Engineer: How does a minibinder grip a site where small hydrophobic patches lie among arginines and acidic loop residues? That is the problem posed by the ATP-dependent DNA ligase from Amycolatopsis.

The target is: MSERRPAFVLHEHWRPRHHFDLRLEEDGVLRSWAVPRGLPPDPAENRLAVAVPDHALDHLAYEDETKKVADTGWWEEHDRTAKRILFTLHGRAGAVRYALIRTARDWLLHRTQDQPTP

The 89-residue starting binder is: MYKDMTKEELIEKLRKKAEKKFDKIVKTSGMSEAQLSFAIPEIVHDLLAAEGIDFTTPEGLDMKIELGGVAEEILEKLLKKYVKEKAKQ

The predicted pose of the binder on its target:
Amino acid sequence: MSERRPAFVLHEHWRPRHHFDLRLEEDGVLRSWAVPRGLPPDPAENRLAVAVPDHALDHLAYEDETKKVADTGWWEEHDRTAKRILFTLHGRAGAVRYALIRTARDWLLHRTQDQPTP
Amino acid sequence: MYKDMTKEELIEKLRKKAEKKFDKIVKTSGMSEAQLSFAIPEIVHDLLAAEGIDFTTPEGLDMKIELGGVAEEILEKLLKKYVKEKAKQ
């Protein structure tokens, strides 16, 4: 049997206001968060992440006049607890490691200090 | 009620409330810069909920995405300013 890497997509979306959607393939669906200000650029700049409903897998390549694929590739989980998912996105420009951290009522997207090495 | 305001009016109301709430928190909480940064999502949530936005509806979730980003940006700028001013002391 061939081993399959789970996909991710980062959508850039302009309705109702410019924001990003991070979608991670898991269990046959796209687990999804809106990240209004986009992926964090460094460990000092955490980002609000709003959990939104799962999407069907055919949304991975979806585009229209107000929604575009900003990045895509595969992702890998390193650790998971009830309140934290540590993972790496393997996108067009390379690998970047993040944490999704559950807060009391939302999530926080954090770029980790410790990054993958070649 | 937020439904009786233009979007621009609501954003300005949120700016004023974010400034007031942030000022109160920094004066009363004793939170470090890291703790304040980690608290921003909860502050954003509370600001929007106080306007009567129902996050269980599609409309309310869209409002949270849109206005949550605006409120987050305001609070992050306030935090950066606070940290810069505190470093001068």

Analyst: It has to cover those patches while accommodating the charges around them. All structures and binding outcomes here are predictions from modeled complexes, not measurements.

Engineer: The first step edits the binder with L61->M/E72->I. In helix 3, L61 touches target V52, while E72 lies against target R37, R47 and L48 and hydrogen-bonds to the L48 backbone.

Analyst: Predicted affinity decreases sharply, and no reliable complex emerges. Isoleucine's side chain cannot make that hydrogen bond, though either edit could be responsible.

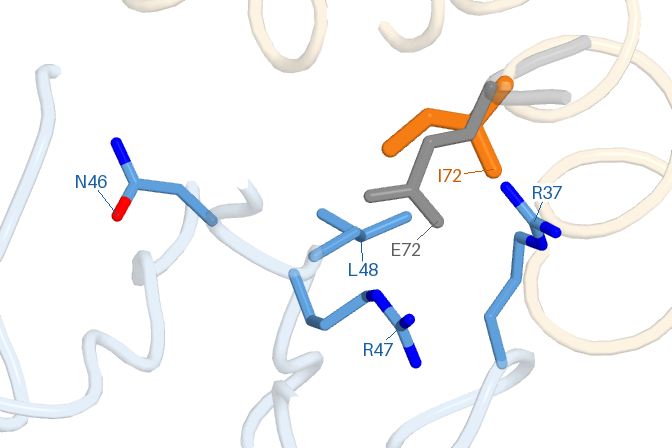
Binder edit E72->I, with the old side chain gray, the new one orange, and target R37, N46, R47 and L48 blue. Here and below, any dashes link polar atoms that lie close in one sampled model; the text counts only contacts that most of the models share.

Engineer: What about V70->I/E76->D/K88->A, all in helix 3? V70 touches target R17, E76 grazes target R37 and N46, and K88 has no lasting contact.

Analyst: This is predicted to bind better and becomes the best design so far. I70 keeps its contact, A88 makes none, and D76 forms a salt bridge with target R37, despite lying near target E45. That bridge may explain the gain, but no edit is isolated.

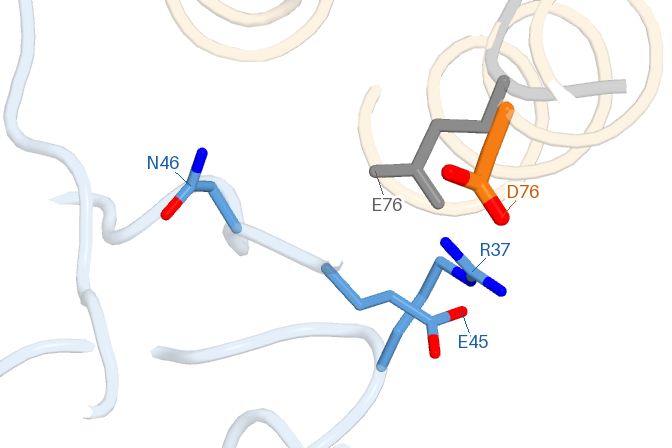
E76->D beside target R37, E45 and N46.

Engineer: On that background, F38->S/L61->Y/E72->W? F38, in helix 2, covers target I101 and L108; L61 meets target V52, and E72 the L48 backbone.

Analyst: The edits are predicted to destabilize the complex severely, leaving its arrangement uncertain. Losing both aromatic cover and a hydrogen bond is a plausible cause.

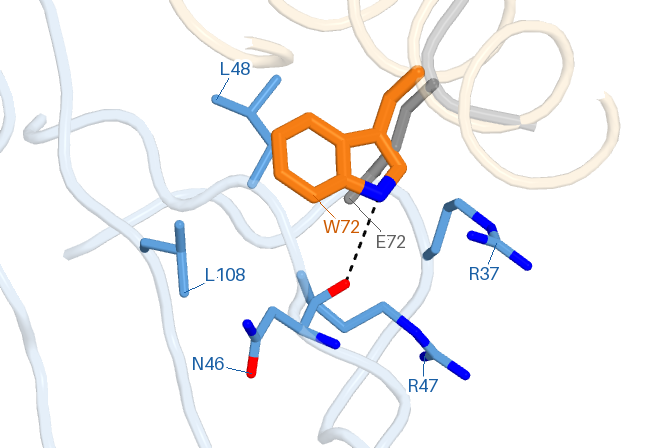
E72->W among target R37, N46, R47, L48 and L108.

Engineer: And D62->E/E72->P? D62 brushes target P16, and E72 holds the target's L48 backbone.

Analyst: It is predicted to bind far worse, with no dependable placement. Proline probably distorts helix 3 as well as removing the bond.

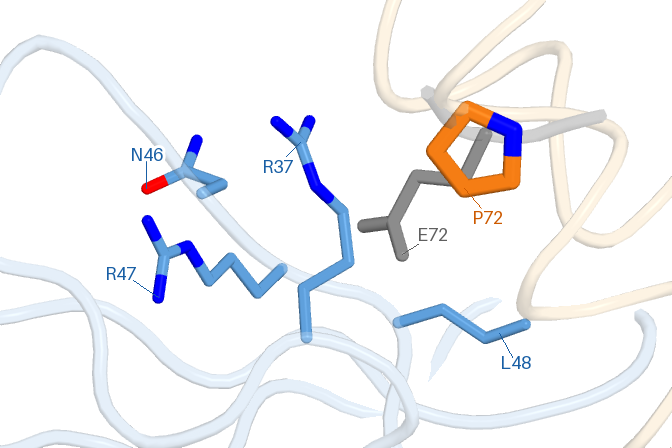
E72->P near target R37, N46, R47 and L48.

Engineer: Next is V44->T/D62->P/E73->K. V44 and D62 skim target L48 and P16 respectively, and E73 rests against target R37.

Analyst: Predicted affinity decreases greatly, and the binder's position is unresolved. A helical proline and a lysine facing arginine are both suspects.

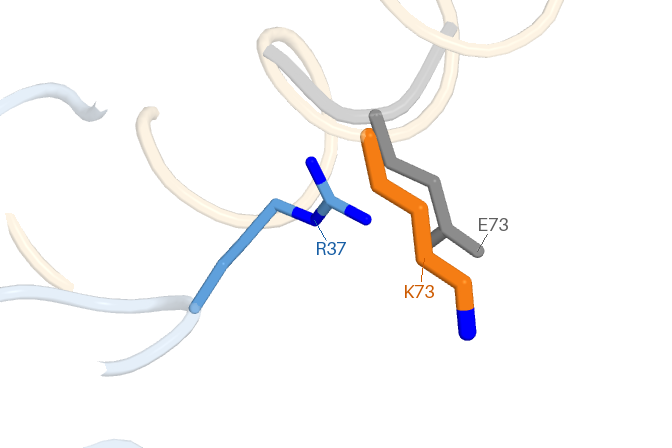
E73->K beside target R37.

Engineer: How about K64->I/E73->K? K64 touches target V50 and forms a salt bridge with target D106; E73 again starts against target R37.

Analyst: This is predicted to bind far worse. The V50 and R37 contacts survive, but the bridge goes, and binder F38 loses target I101. Both edits probably spoil the charge match.

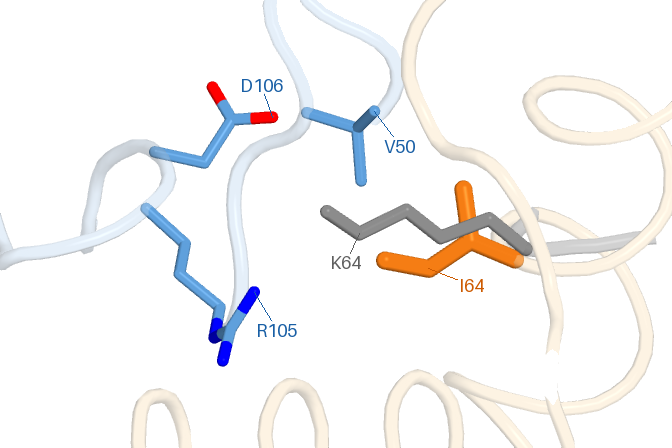
K64->I with target V50, R105 and D106.

Engineer: What of S37->Y/E72->W? Both old side chains make hydrogen bonds, S37 to target N46 and E72 to the target's L48 backbone.

Analyst: The pair is predicted to destabilize the complex greatly. No trustworthy geometry results, perhaps because large rings fit poorly where smaller polar groups sit.

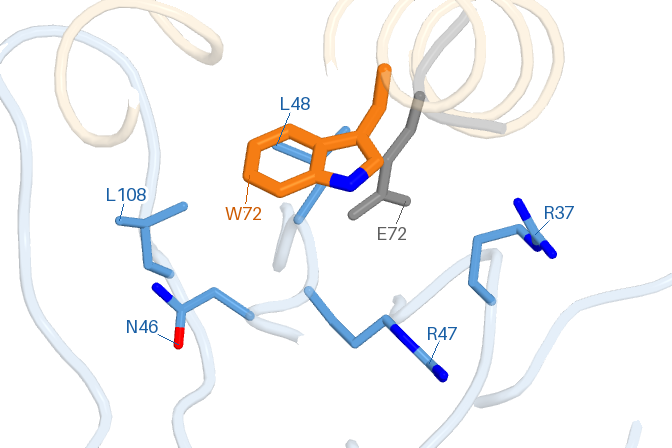
E72->W with target R37, N46, R47, L48 and L108.

Engineer: Then T56->K/M63->L, in a loop and helix 3 respectively. Neither old residue touches the target consistently.

Analyst: Predicted affinity increases, so both edits join the best design so far. Neither new residue makes steady contact. Elsewhere, binder I40 gains target L48 and binder P41 gains target T103, while binder D76 no longer sits near target E45. Binder I70 loses target R17, and E72 loses target R47. A subtle repositioning may be responsible.

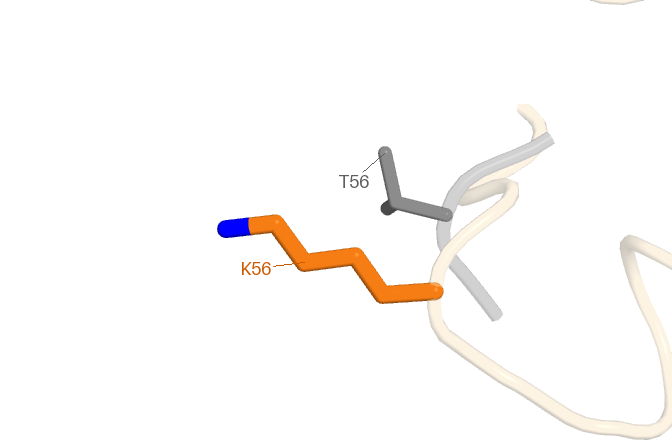
T56->K, with no target residue close enough to draw.

Engineer: From there, E33->Q/A71->I/K81->E? Only E33 has a steady partner, the similarly charged target E45.

Analyst: It is predicted to bind worse. Q33 just grazes target A44, the other two make no lasting contact, and binder I40 and P41 lose their new contacts. Those losses may outweigh any relief of repulsion.

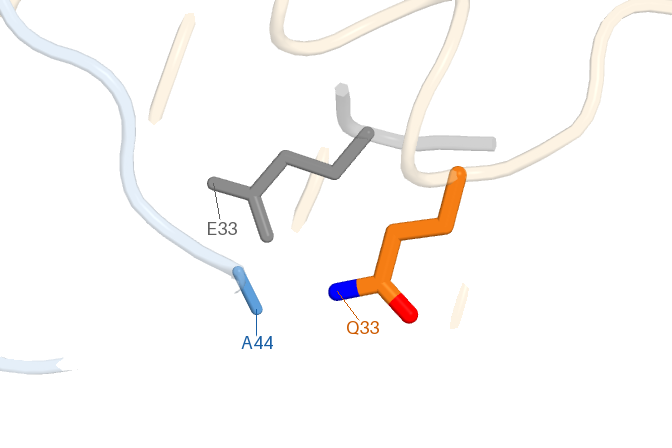
E33->Q near target A44, with the old binder laid onto the new pose.

Engineer: Consider F38->V/E66->F/E72->K. F38 now covers target I101, T103 and L108, E66 meets target R17, and E72 meets target R37 and L48.

Analyst: Predicted affinity decreases steeply, without a credible bound arrangement. Removing two acids beside arginines while shrinking the hydrophobic anchor likely costs too much.

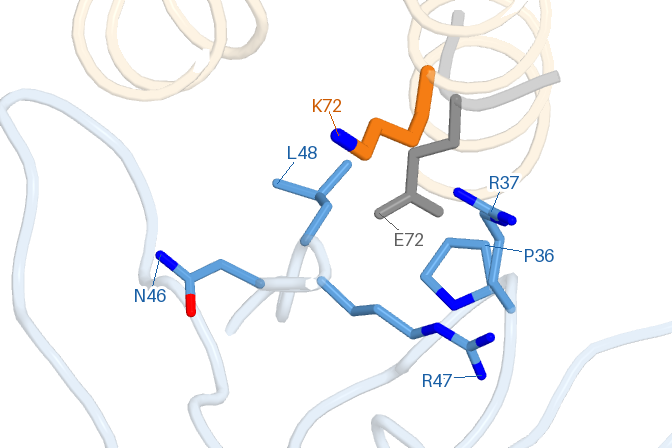
E72->K among target P36, R37, N46, R47 and L48.

Engineer: And E33->K/F38->G/K64->Y? E33 faces target E45, F38 covers the target's I101 and L108 patch, and K64 pairs with target D106.

Analyst: This is predicted to bind far worse. K33 gains a salt bridge to E45, but G38 scarcely reaches L108, and Y64 touches target V50 and D106 without a charge pair. The new bridge apparently cannot repay those losses.

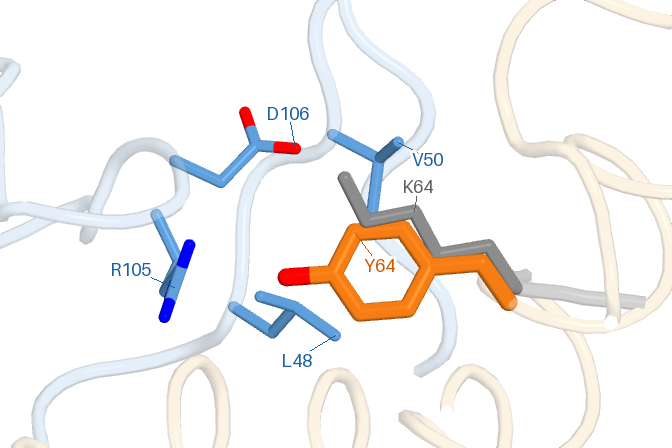
K64->Y beside target L48, V50, R105 and D106.

Engineer: In helix 2, what about S37->F/E42->V/H45->W? S37 hydrogen-bonds to target N46, E42 to target T103 and the R105 backbone, and H45 leans on R105.

Analyst: The set is predicted to destabilize the complex. W45 reaches target V50 and hydrogen-bonds to target D106 and the R105 backbone, but F37 and V42 give up the old bonds, which may matter more.

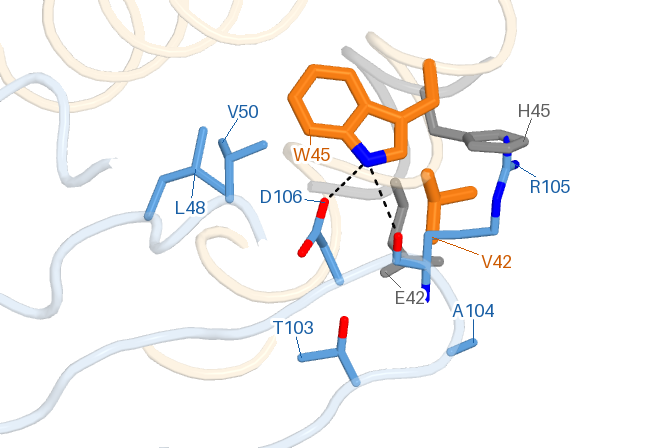
E42->V/H45->W with target V50, T103, A104, R105 and D106.

Engineer: Next, F38->V/H45->D/G68->Y. F38 covers its hydrophobic patch, H45 touches target R105, and G68 lightly contacts target P36 and L48.

Analyst: Predicted affinity decreases drastically, and the docking is unreliable. Tyrosine may not fit where glycine lets helix 3 approach, although the other edits could contribute.

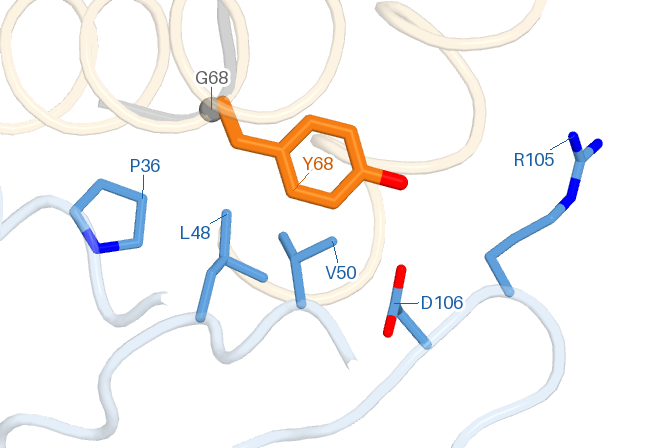
G68->Y near target P36, L48, V50, R105 and D106.

Engineer: What does F38->L/E42->L/E72->D do? F38 spans target I101, T103 and L108, while E42 and E72 hydrogen-bond to the target backbone at R105 and L48.

Analyst: It is predicted to bind far worse. On the target, L38 retains only L108, L42 only R105, and D72 only R37, with the hydrogen bonds gone. Aspartate keeps the charge but seems too short to reach the backbone.

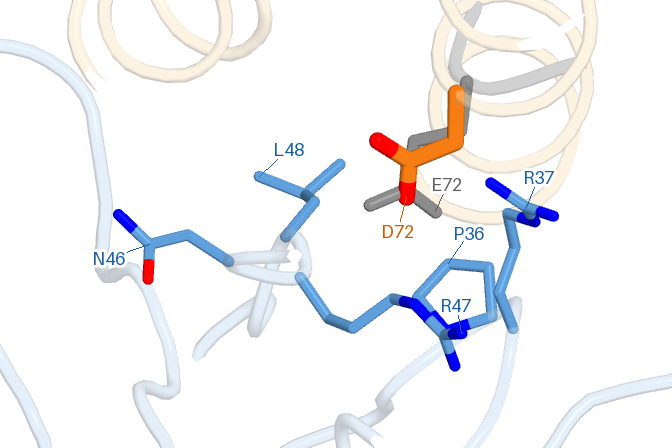
E72->D among target P36, R37, N46, R47 and L48.

Engineer: And R15->E/E33->Q? R15, in helix 1, has no steady target partner; E33 lies against target E45.

Analyst: Predicted affinity decreases. Neither new residue holds a contact, and binder I40, P41 and L61 lose target L48, T103 and P53 respectively. The binder may shift, but the contacts do not show why.

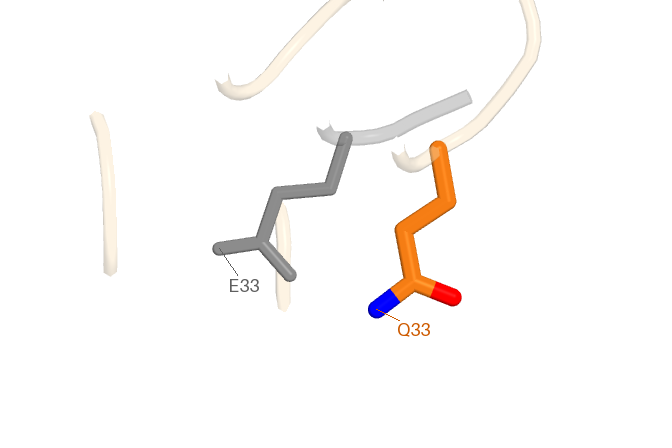
E33->Q, with the old binder laid onto the new pose and no target residue close enough to draw.

Engineer: How about A34->E/E73->D? Binder A34 shares a backbone hydrogen bond with target A44, and E73 now forms a salt bridge with target R17.

Analyst: Predicted affinity is about unchanged, so neither edit is kept. D73 bridges both target R17 and R37, while E34 only brushes target A44, N46 and H110. Gain and loss may cancel.

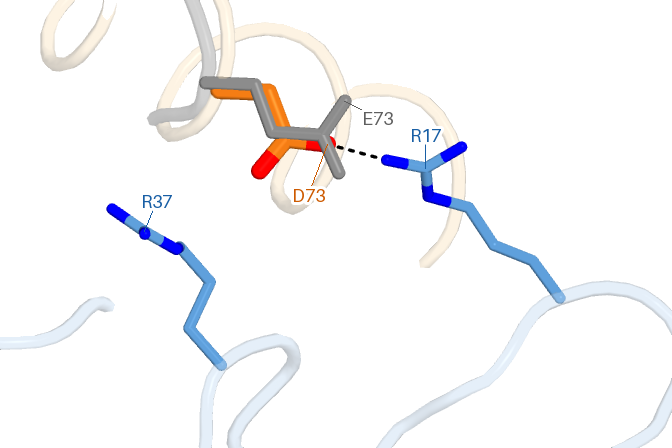
E73->D with target R17 and R37.

Engineer: Then P41->L/H45->Q/E72->Q? P41 touches target L48, T103 and L108, H45 meets target R105, and E72 bonds to the target's L48 backbone.

Analyst: It is predicted to bind about equally well, and the best design so far stands. Q72 hydrogen-bonds to the target backbone at N46 and L48, suggesting that reach and bonding matter more than charge here. L41 adds target N46 and R47 but loses T103, and Q45 bonds to target T103 and the W107 backbone. These contacts could mask a cost elsewhere.

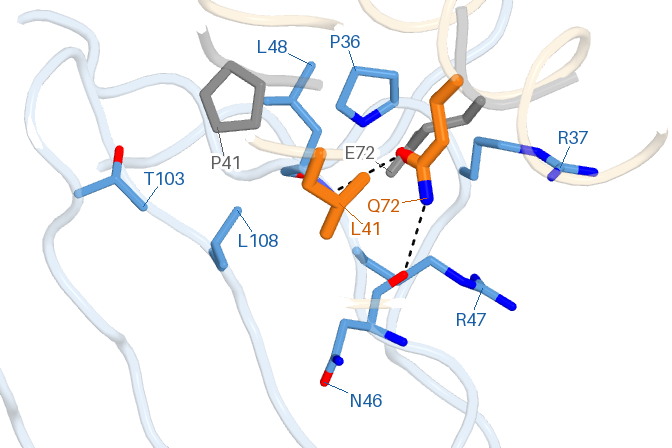
E72->Q/P41->L among target R37, N46, R47, L48, T103 and L108.

Engineer: What about P41->I/E42->W/E73->D? P41 sits against target L48, T103 and L108, E42 bonds to target T103 and R105, and E73 pairs with target R17.

Analyst: This is predicted to destabilize the complex. D73 again bridges both arginines, but I41 shifts toward target R105 and D106, and W42 touches target A104 and R105 without hydrogen bonds. The helix 2 edits seem the likelier cause.

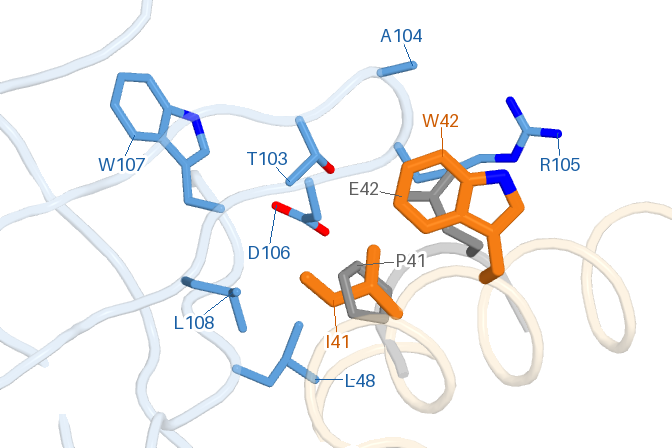
P41->I/E42->W near target L48, T103, A104, R105, D106 and L108.

Engineer: Which design is best overall?

Analyst: The one carrying T56->K/M63->L/V70->I/E76->D/K88->A, which is predicted to bind far better than the start.

Its sequence is: MYKDMTKEELIEKLRKKAEKKFDKIVKTSGMSEAQLSFAIPEIVHDLLAAEGIDFKTPEGLDLKIELGGIAEEILDKLLKKYVKEKAAQ

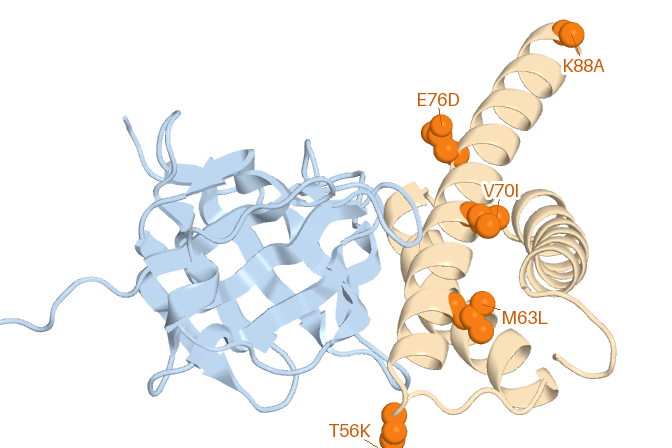
The final complex, with the target pale blue, the binder pale orange, and side chains that differ from the start as orange spheres.

Engineer: So what does this target want from a binder?

Analyst: The predictions favor preserving the core contacts of helices 2 and 3, with gains coming from edits around them. Since the edits come in groups, each position's preference is an inference.

On helix 2, they favor a large hydrophobic F38 over target I101 and L108, hydrogen-bonding side chains at 37 and 42, and acidic D46 beside target R105. On helix 3, they favor positive K64 at target D106, hydrophobic I65 against target H19, A34 and V50, and an acid at 73 near target R17. Binder position 72 suits glutamate or glutamine, long and polar enough to bond to the target's L48 backbone.

They disfavor shrinking F38, making 42 hydrophobic, adding bulky rings at 37, 68 or 72, putting lysine at 72 or 73, and introducing proline into helix 3.